# A minibinder for a Dehalococcoides protein

Our target is the carboxymuconolactone decarboxylase-like domain-containing protein from Dehalococcoides.

Target sequence: MKKFPKRTYSNPIQFFSDIGFILKNRRKLKESRISGFPSAAFRERLMLAVTGVNACRFCTYAHTKMALESGLSQQEIKALLDGDFGNCPPGELNAVLYAQHWADTVAKPSADMKLKLEADYGAEKSGFIHLYLRLIRVGNLSGNTADKFLYYLSFGKMGLDR

Starting minibinder sequence: MRLFRRLFRRFLRQFRKVRRDQRRMARGEFTEAERRAREVAGGFVPDPDDVAPFAFAFFLSDYPN

Predicted starting complex, target first:
Amino acid sequence: MKKFPKRTYSNPIQFFSDIGFILKNRRKLKESRISGFPSAAFRERLMLAVTGVNACRFCTYAHTKMALESGLSQQEIKALLDGDFGNCPPGELNAVLYAQHWADTVAKPSADMKLKLEADYGAEKSGFIHLYLRLIRVGNLSGNTADKFLYYLSFGKMGLDR
Amino acid sequence: MRLFRRLFRRFLRQFRKVRRDQRRMARGEFTEAERRAREVAGGFVPDPDDVAPFAFAFFLSDYPN
């Protein structure tokens, strides 16, 4: 039986650290909603970019649905999941590229990329972006962790897409 | 205390919404967005009986009402 290929929460410290970050910053969810940044479509582009890296099937389904309801086309959504950002609005492209980098580095982005994001958006909006990236990371890794258990308990028959 | 009670109430609302939608989908009743999301996800639809982890992730991701 092949090893489960997707990123999961292999260490409960990672999970509790992510939850702690979200709870410490829970007021930013309200502030983000009041400010209107990011827009629903922008948020879903960020979340699909991260989900494309982590390959969570729960989040692929859920955020595709939410992105369609926010006005994204199915073609744009598939492109985002495949890491093709050619159709992103110009003002969002650098943030979407950052989201992919952030996910690739397992939430440990380079200092240069963090500074670039802050130069583009300022500290407040960058904080909102990081909050949504942490939220989708929890969703992705939790969904993949559940699929890992299904995979091994089913002797490889469940928990993965074909 | 008021905060975590509010968060718990929000979680229960999301949990009920997800469970309702998944039971409807188990009956074959998909909205257009749900149908297309299933296509993008390679035919995958969340298991109706495995709602709690899904609702938890949606609560944290601020899933739309």

All structures and shifts in binding here are computed predictions, not measurements.

## The binder's first two helices

We begin with K17D, and the binder is predicted to hold the target about as firmly as before. This change reverses a charge in helix 1, where neither lysine nor aspartate keeps a steady contact with the target. Farther away, binder Leu60 loses its contact with target Val138, at no apparent cost. The starting design remains our incumbent, the best so far.

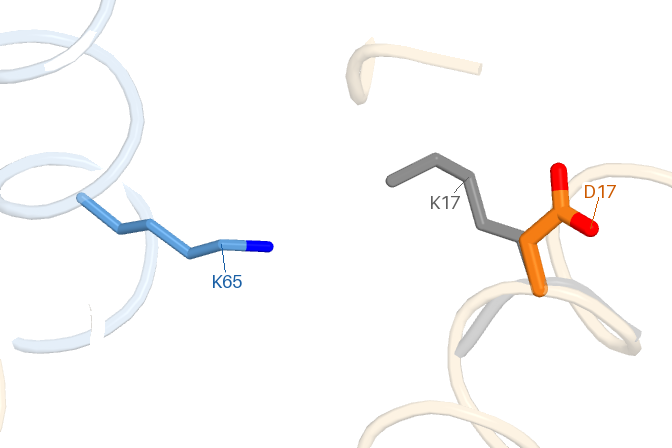
K17D is shown with target Lys65, with the old side chain in gray, the new one in orange and the target residue in blue. Only one of the repeated predictions is pictured each time, with dashes for its possible hydrogen bonds; the discussion ignores those that don't recur across predictions.

In round two, the F15Y substitution is essentially neutral for predicted affinity. Tyrosine adds a hydroxyl to a ring in helix 1, but neither ring settles against the target, so the new group presumably has no partner across the interface. We keep Phe15.

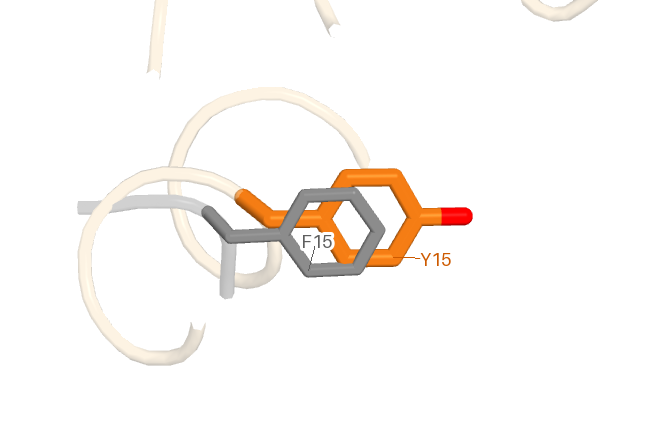
F15Y is shown alone, with no target residue near enough to draw.

Next we compare V40N with the incumbent, and its modelled binding is equivalent. In helix 2, Val40 rests against target Thr64, Gln74 and Lys78. Asparagine instead hydrogen-bonds to Thr64 and Gln74 and touches target Leu81.

Meanwhile, binder Glu39 trades its hydrogen bond to target Gln74 for a salt bridge with Lys78, and binder Ala41 and Asp62 reach target Thr60 and Met66, respectively. The gains and losses seem to cancel, and Val40 stays.

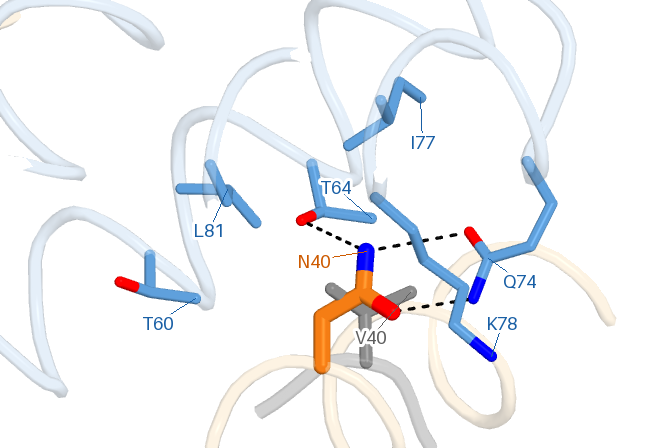
V40N is shown among target Thr60, Thr64, Gln74, Ile77, Lys78 and Leu81.

After D21E, the binder is expected to hold on about as tightly as the incumbent does. Asp21, in helix 1, only grazes target Lys65, while glutamate, one carbon longer, forms a salt bridge with it. Such a bridge may earn little when water competes for both charges. We leave Asp21 in place.

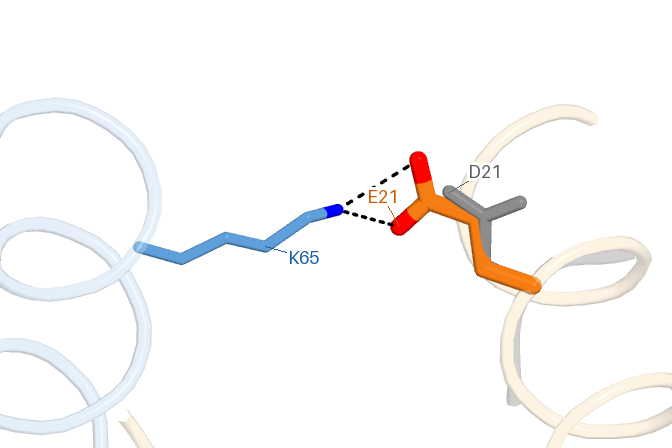
D21E is shown beside target Lys65.

With A41V, the binder is predicted to hold the target less firmly. Ala41, in helix 2, sets its methyl group against target Tyr61. The valine variant cannot be placed reliably on the target, so we have no new contacts to read. A branched side chain may crowd this spot, and valine also favors helices less than alanine does. Ala41 stays.

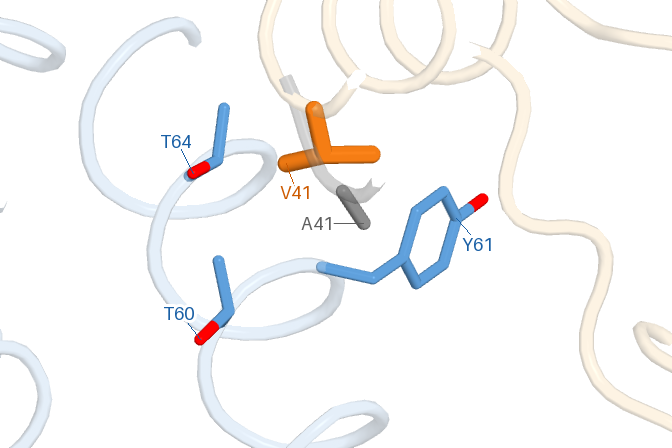
A41V is shown with target Thr60, Tyr61 and Thr64.

## From helix 2 to helix 3

Round six brings the double substitution E34R/F56L, which sharply reduces predicted affinity. In the incumbent, Glu34 of helix 2 lies against target Lys65, and Phe56 of helix 3 meets target Phe15 and Ile19. The variant gives no trustworthy bound arrangement. Arginine might repel the lysine, and leucine might cover less hydrophobic surface, but we cannot separate the two effects. Neither change goes forward.

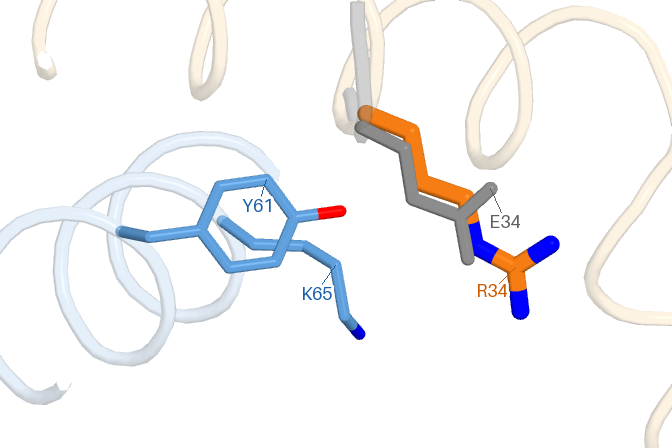
E34R is shown with target Tyr61 and Lys65.

Now we set F54V against the incumbent, and its computed binding is far better. This helix 3 position touches the target's Phe58 both before and after, so the contacts alone do not explain the gain. One reasonable inference is that a compact side chain lets the helix sit more comfortably than a bulky ring does. F54V becomes the incumbent.

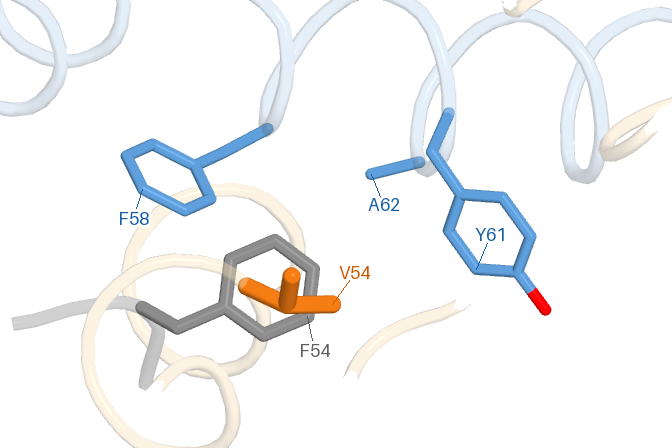
F54V is shown with target Phe58, Tyr61 and Ala62.

After F58L/N65M, the modelled binder holds on far more loosely than the incumbent does. The binder's own Phe58, in helix 3, lies on target Ala62 and Met66, and leucine keeps those partners. At the binder's tail, Asn65 has no lasting contact, and methionine just brushes target Arg33. Losing the broad aromatic face could be costly, but the tail change could also contribute. We drop both.

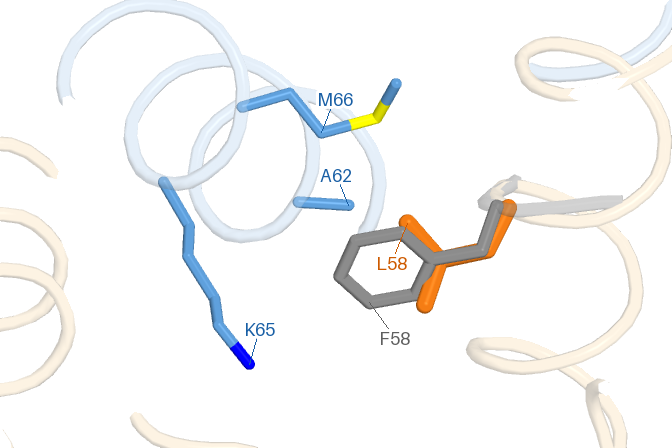
The binder's F58L is shown with target Ala62, Lys65 and Met66.

With A57L, the predicted hold on the target is less firm. Ala57, in helix 3, sits against target Cys59, whereas leucine reaches target Phe58 and Gly139. Look at the neighbors, though: binder Asp50 and Pro53 lose their packing against target Phe58, and binder Phe56 leaves target Val138. The larger side chain may be wedging the helix away, and we retain Ala57.

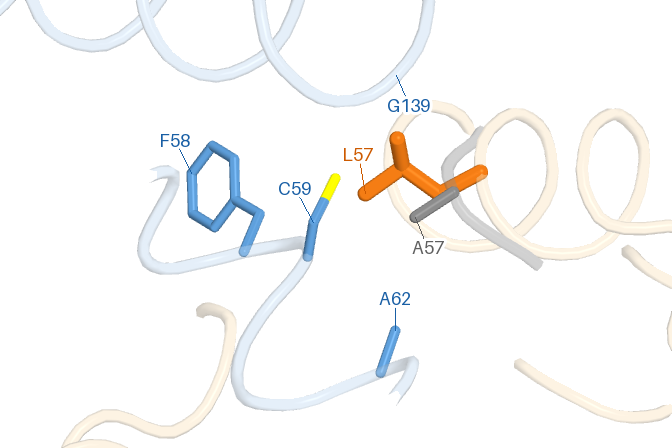
A57L is shown among target Phe58, Cys59, Ala62 and Gly139.

In round ten, the F58Y substitution enhances predicted affinity. The binder's tyrosine covers target Ala62 and Met66, as phenylalanine does, while binder Phe44 loses its contact with target Arg57. No new hydrogen bond appears to account for the gain. Perhaps the ring preserves the packing while its hydroxyl suits a partly exposed edge. We carry F58Y forward alongside F54V.

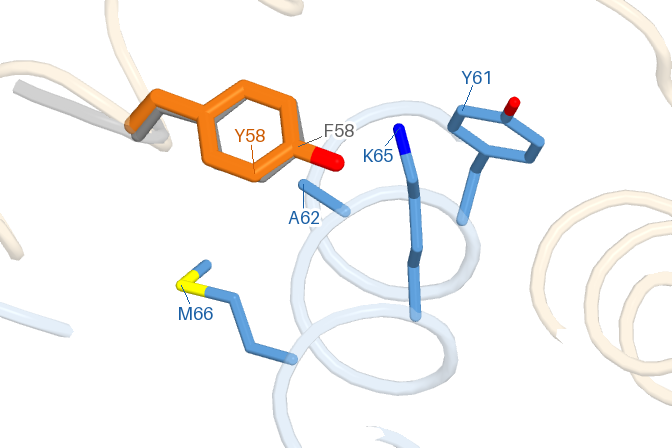
The binder's F58Y is shown with target Tyr61, Ala62, Lys65 and Met66.

## The tail and the ends of helix 3

We weigh D47E/Y63L against the incumbent, and its binding is predicted to be better. Binder position 47, in a loop, has no stable target contact with either acid. At the end of helix 3, Tyr63 leans on target Leu29, whereas leucine only skims target Ile22 and Leu135.

Binder Pro64 also gains a contact with target Tyr132, and binder Ala57 loses target Cys59. The tail may be settling differently, but neither change is tested alone, so the credit belongs to the pair. Both join the incumbent.

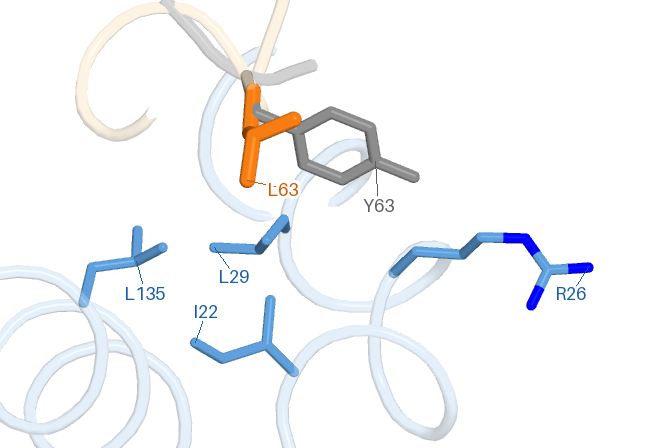
Y63L is shown with target Ile22, Arg26, Leu29 and Leu135.

After P64A, the computed grip is about as tight as the incumbent's. In the tail, Pro64 touches target Leu29 and Tyr132, and its backbone hydrogen-bonds to target Arg33. Alanine keeps only Tyr132, but binder Asn65 switches from packing against Arg33 to a backbone hydrogen bond with it, which may compensate. Pro64 stays.

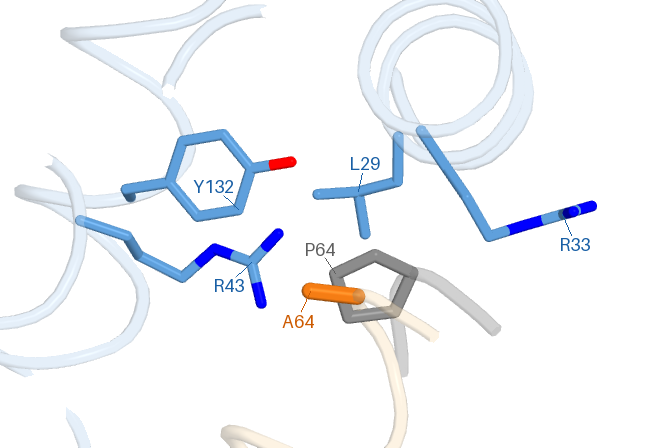
P64A is shown with target Leu29, Arg33, Arg43 and Tyr132.

With P53Q, the binder is expected to hold the target about as firmly. Early in helix 3, Pro53 meets target Phe58. Glutamine keeps that contact, adds target Ala146 and hydrogen-bonds to the backbone of target Gly143, while binder Phe56 loses target Ser142. Pinning down a flexible side chain may cost as much as the new contacts return. We keep proline.

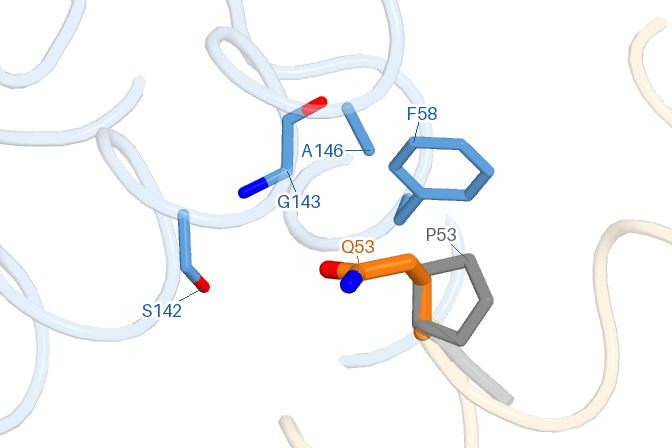
P53Q is shown with target Phe58, Ser142, Gly143 and Ala146.

The L60M substitution is neutral with respect to modelled affinity. Both hydrophobic side chains reach from helix 3 to target Leu135 and Val138. With methionine, binder Phe56, Ala57 and Leu63 also settle against target Gly139, Cys59 and Leu135, respectively. This patch seems content with either residue, and Leu60 remains.

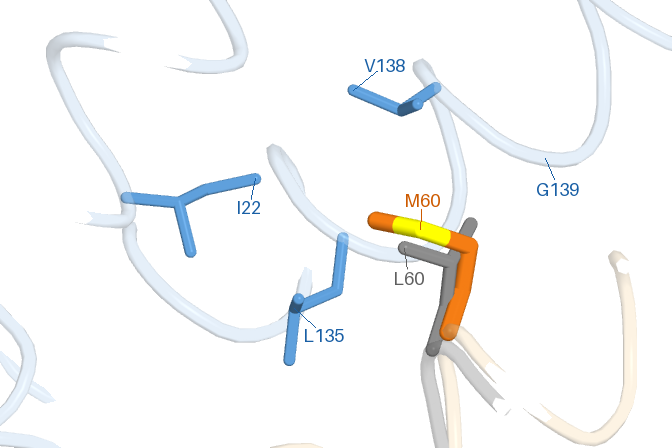
L60M is shown with target Ile22, Leu135, Val138 and Gly139.

## The connecting loop and its flanking helices

When we compare E34N/F44D with the incumbent, its predicted binding is worse. Binder Glu34 gives up its packing and salt bridge with target Lys65, and asparagine hydrogen-bonds to target Tyr61 instead. In the binder's loop, Phe44 spans target Arg57, Phe58 and Tyr61, while aspartate hardly reaches target Arg162.

Binder Ala33 picks up target Lys65, and binder Ala41 and Val45 pick up target Tyr61, apparently without making up the difference. The lost charge pair, the lost ring or both could be responsible. The incumbent stands.

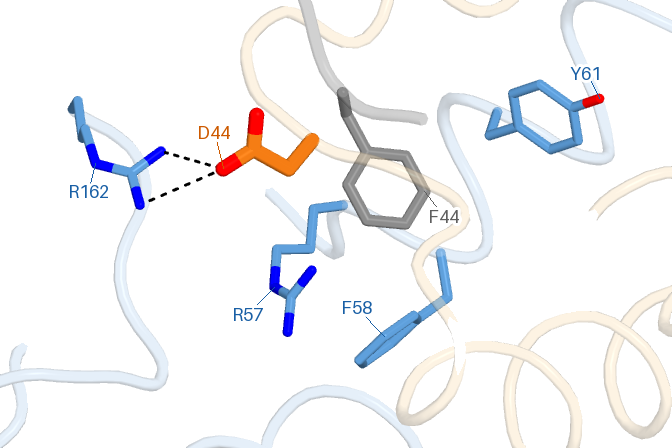
F44D is shown with target Arg57, Phe58, Tyr61 and Arg162.

After E39L, the binder is predicted to cling about as tightly as the incumbent. Glu39, in helix 2, hydrogen-bonds to target Gln74. Leucine's side chain cannot do that and makes only glancing contact, which suggests that the bond contributes little. We stay with Glu39.

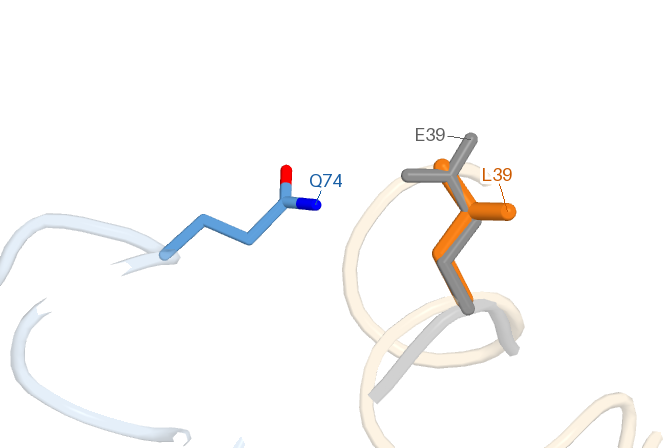
E39L is shown beside target Gln74.

With V54T, the modelled hold is just about as firm. Binder Val54 presses against target Phe58, while threonine lightly touches that ring and target Tyr61. Threonine has nearly valine's shape but carries a hydroxyl. Recalling F54V, we can infer that compactness matters more here than a purely hydrophobic surface. Val54 is retained.

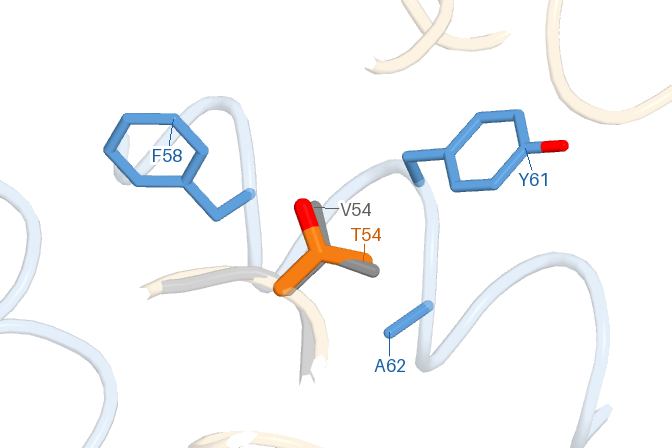
V54T is shown with target Phe58, Tyr61 and Ala62.

The P53I substitution leaves predicted affinity essentially unchanged. Isoleucine contacts target Phe58 as proline does. Elsewhere, binder Ala41 gains target Tyr61, and binder Asp50 loses its salt bridge with target Arg57. Together with P53Q, this suggests a tolerant position, and Pro53 stays.

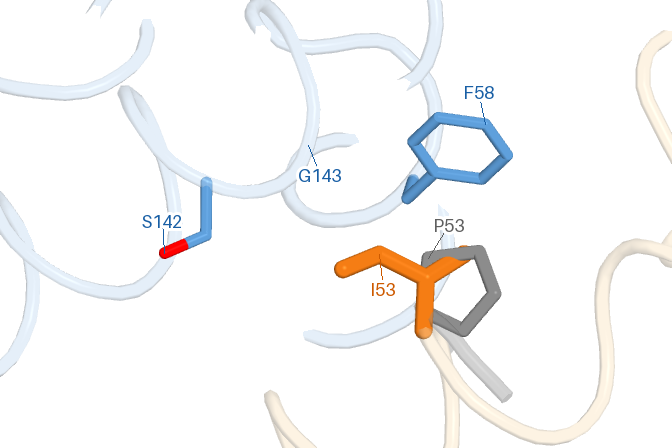
P53I is shown with target Phe58, Ser142 and Gly143.

## The whole interface

The best design of the series carries D47E/F54V/F58Y/Y63L. It is predicted to bind far better than the start, and its interface is modelled with confidence.

Final sequence: MRLFRRLFRRFLRQFRKVRRDQRRMARGEFTEAERRAREVAGGFVPEPDDVAPVAFAYFLSDLPN

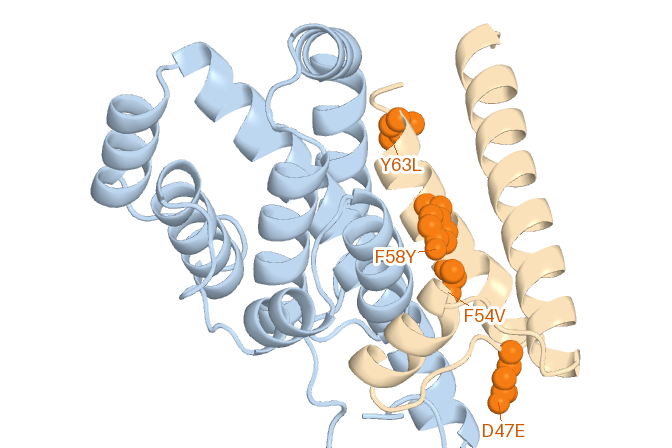
The final complex is shown with the target in pale blue, the binder in pale orange and the side chains of D47E/F54V/F58Y/Y63L as orange spheres.

So what does this target want? The predictions favor a binder whose helix 3 has carefully sized side chains: compact valine or threonine at 54 against target Phe58, small alanine at 57, and tyrosine at 58 over target Ala62 and Met66. Binder Phe56 and Leu60 extend the hydrophobic face toward target Val138, with methionine also acceptable at 60. Binder Glu47 and Leu63 are favored as a pair.

Along helix 2 and the following loop, the predictions favor keeping binder position 41 small. They also support an acid at 34 facing target Lys65 and an aromatic ring at 44 against target Arg57, Phe58 and Tyr61, although that evidence, like the evidence for binder Phe56, comes from paired changes. Binder positions 15, 17, 21, 39, 40, 53 and 64 tolerate the alternatives tried, and an added hydrogen bond or salt bridge there brings no clear predicted gain.

The predictions argue against extra bulk at binder positions 41, 54 and 57 and, more tentatively, against removing the negative charge at 34 or the rings at 44, 56 and 58.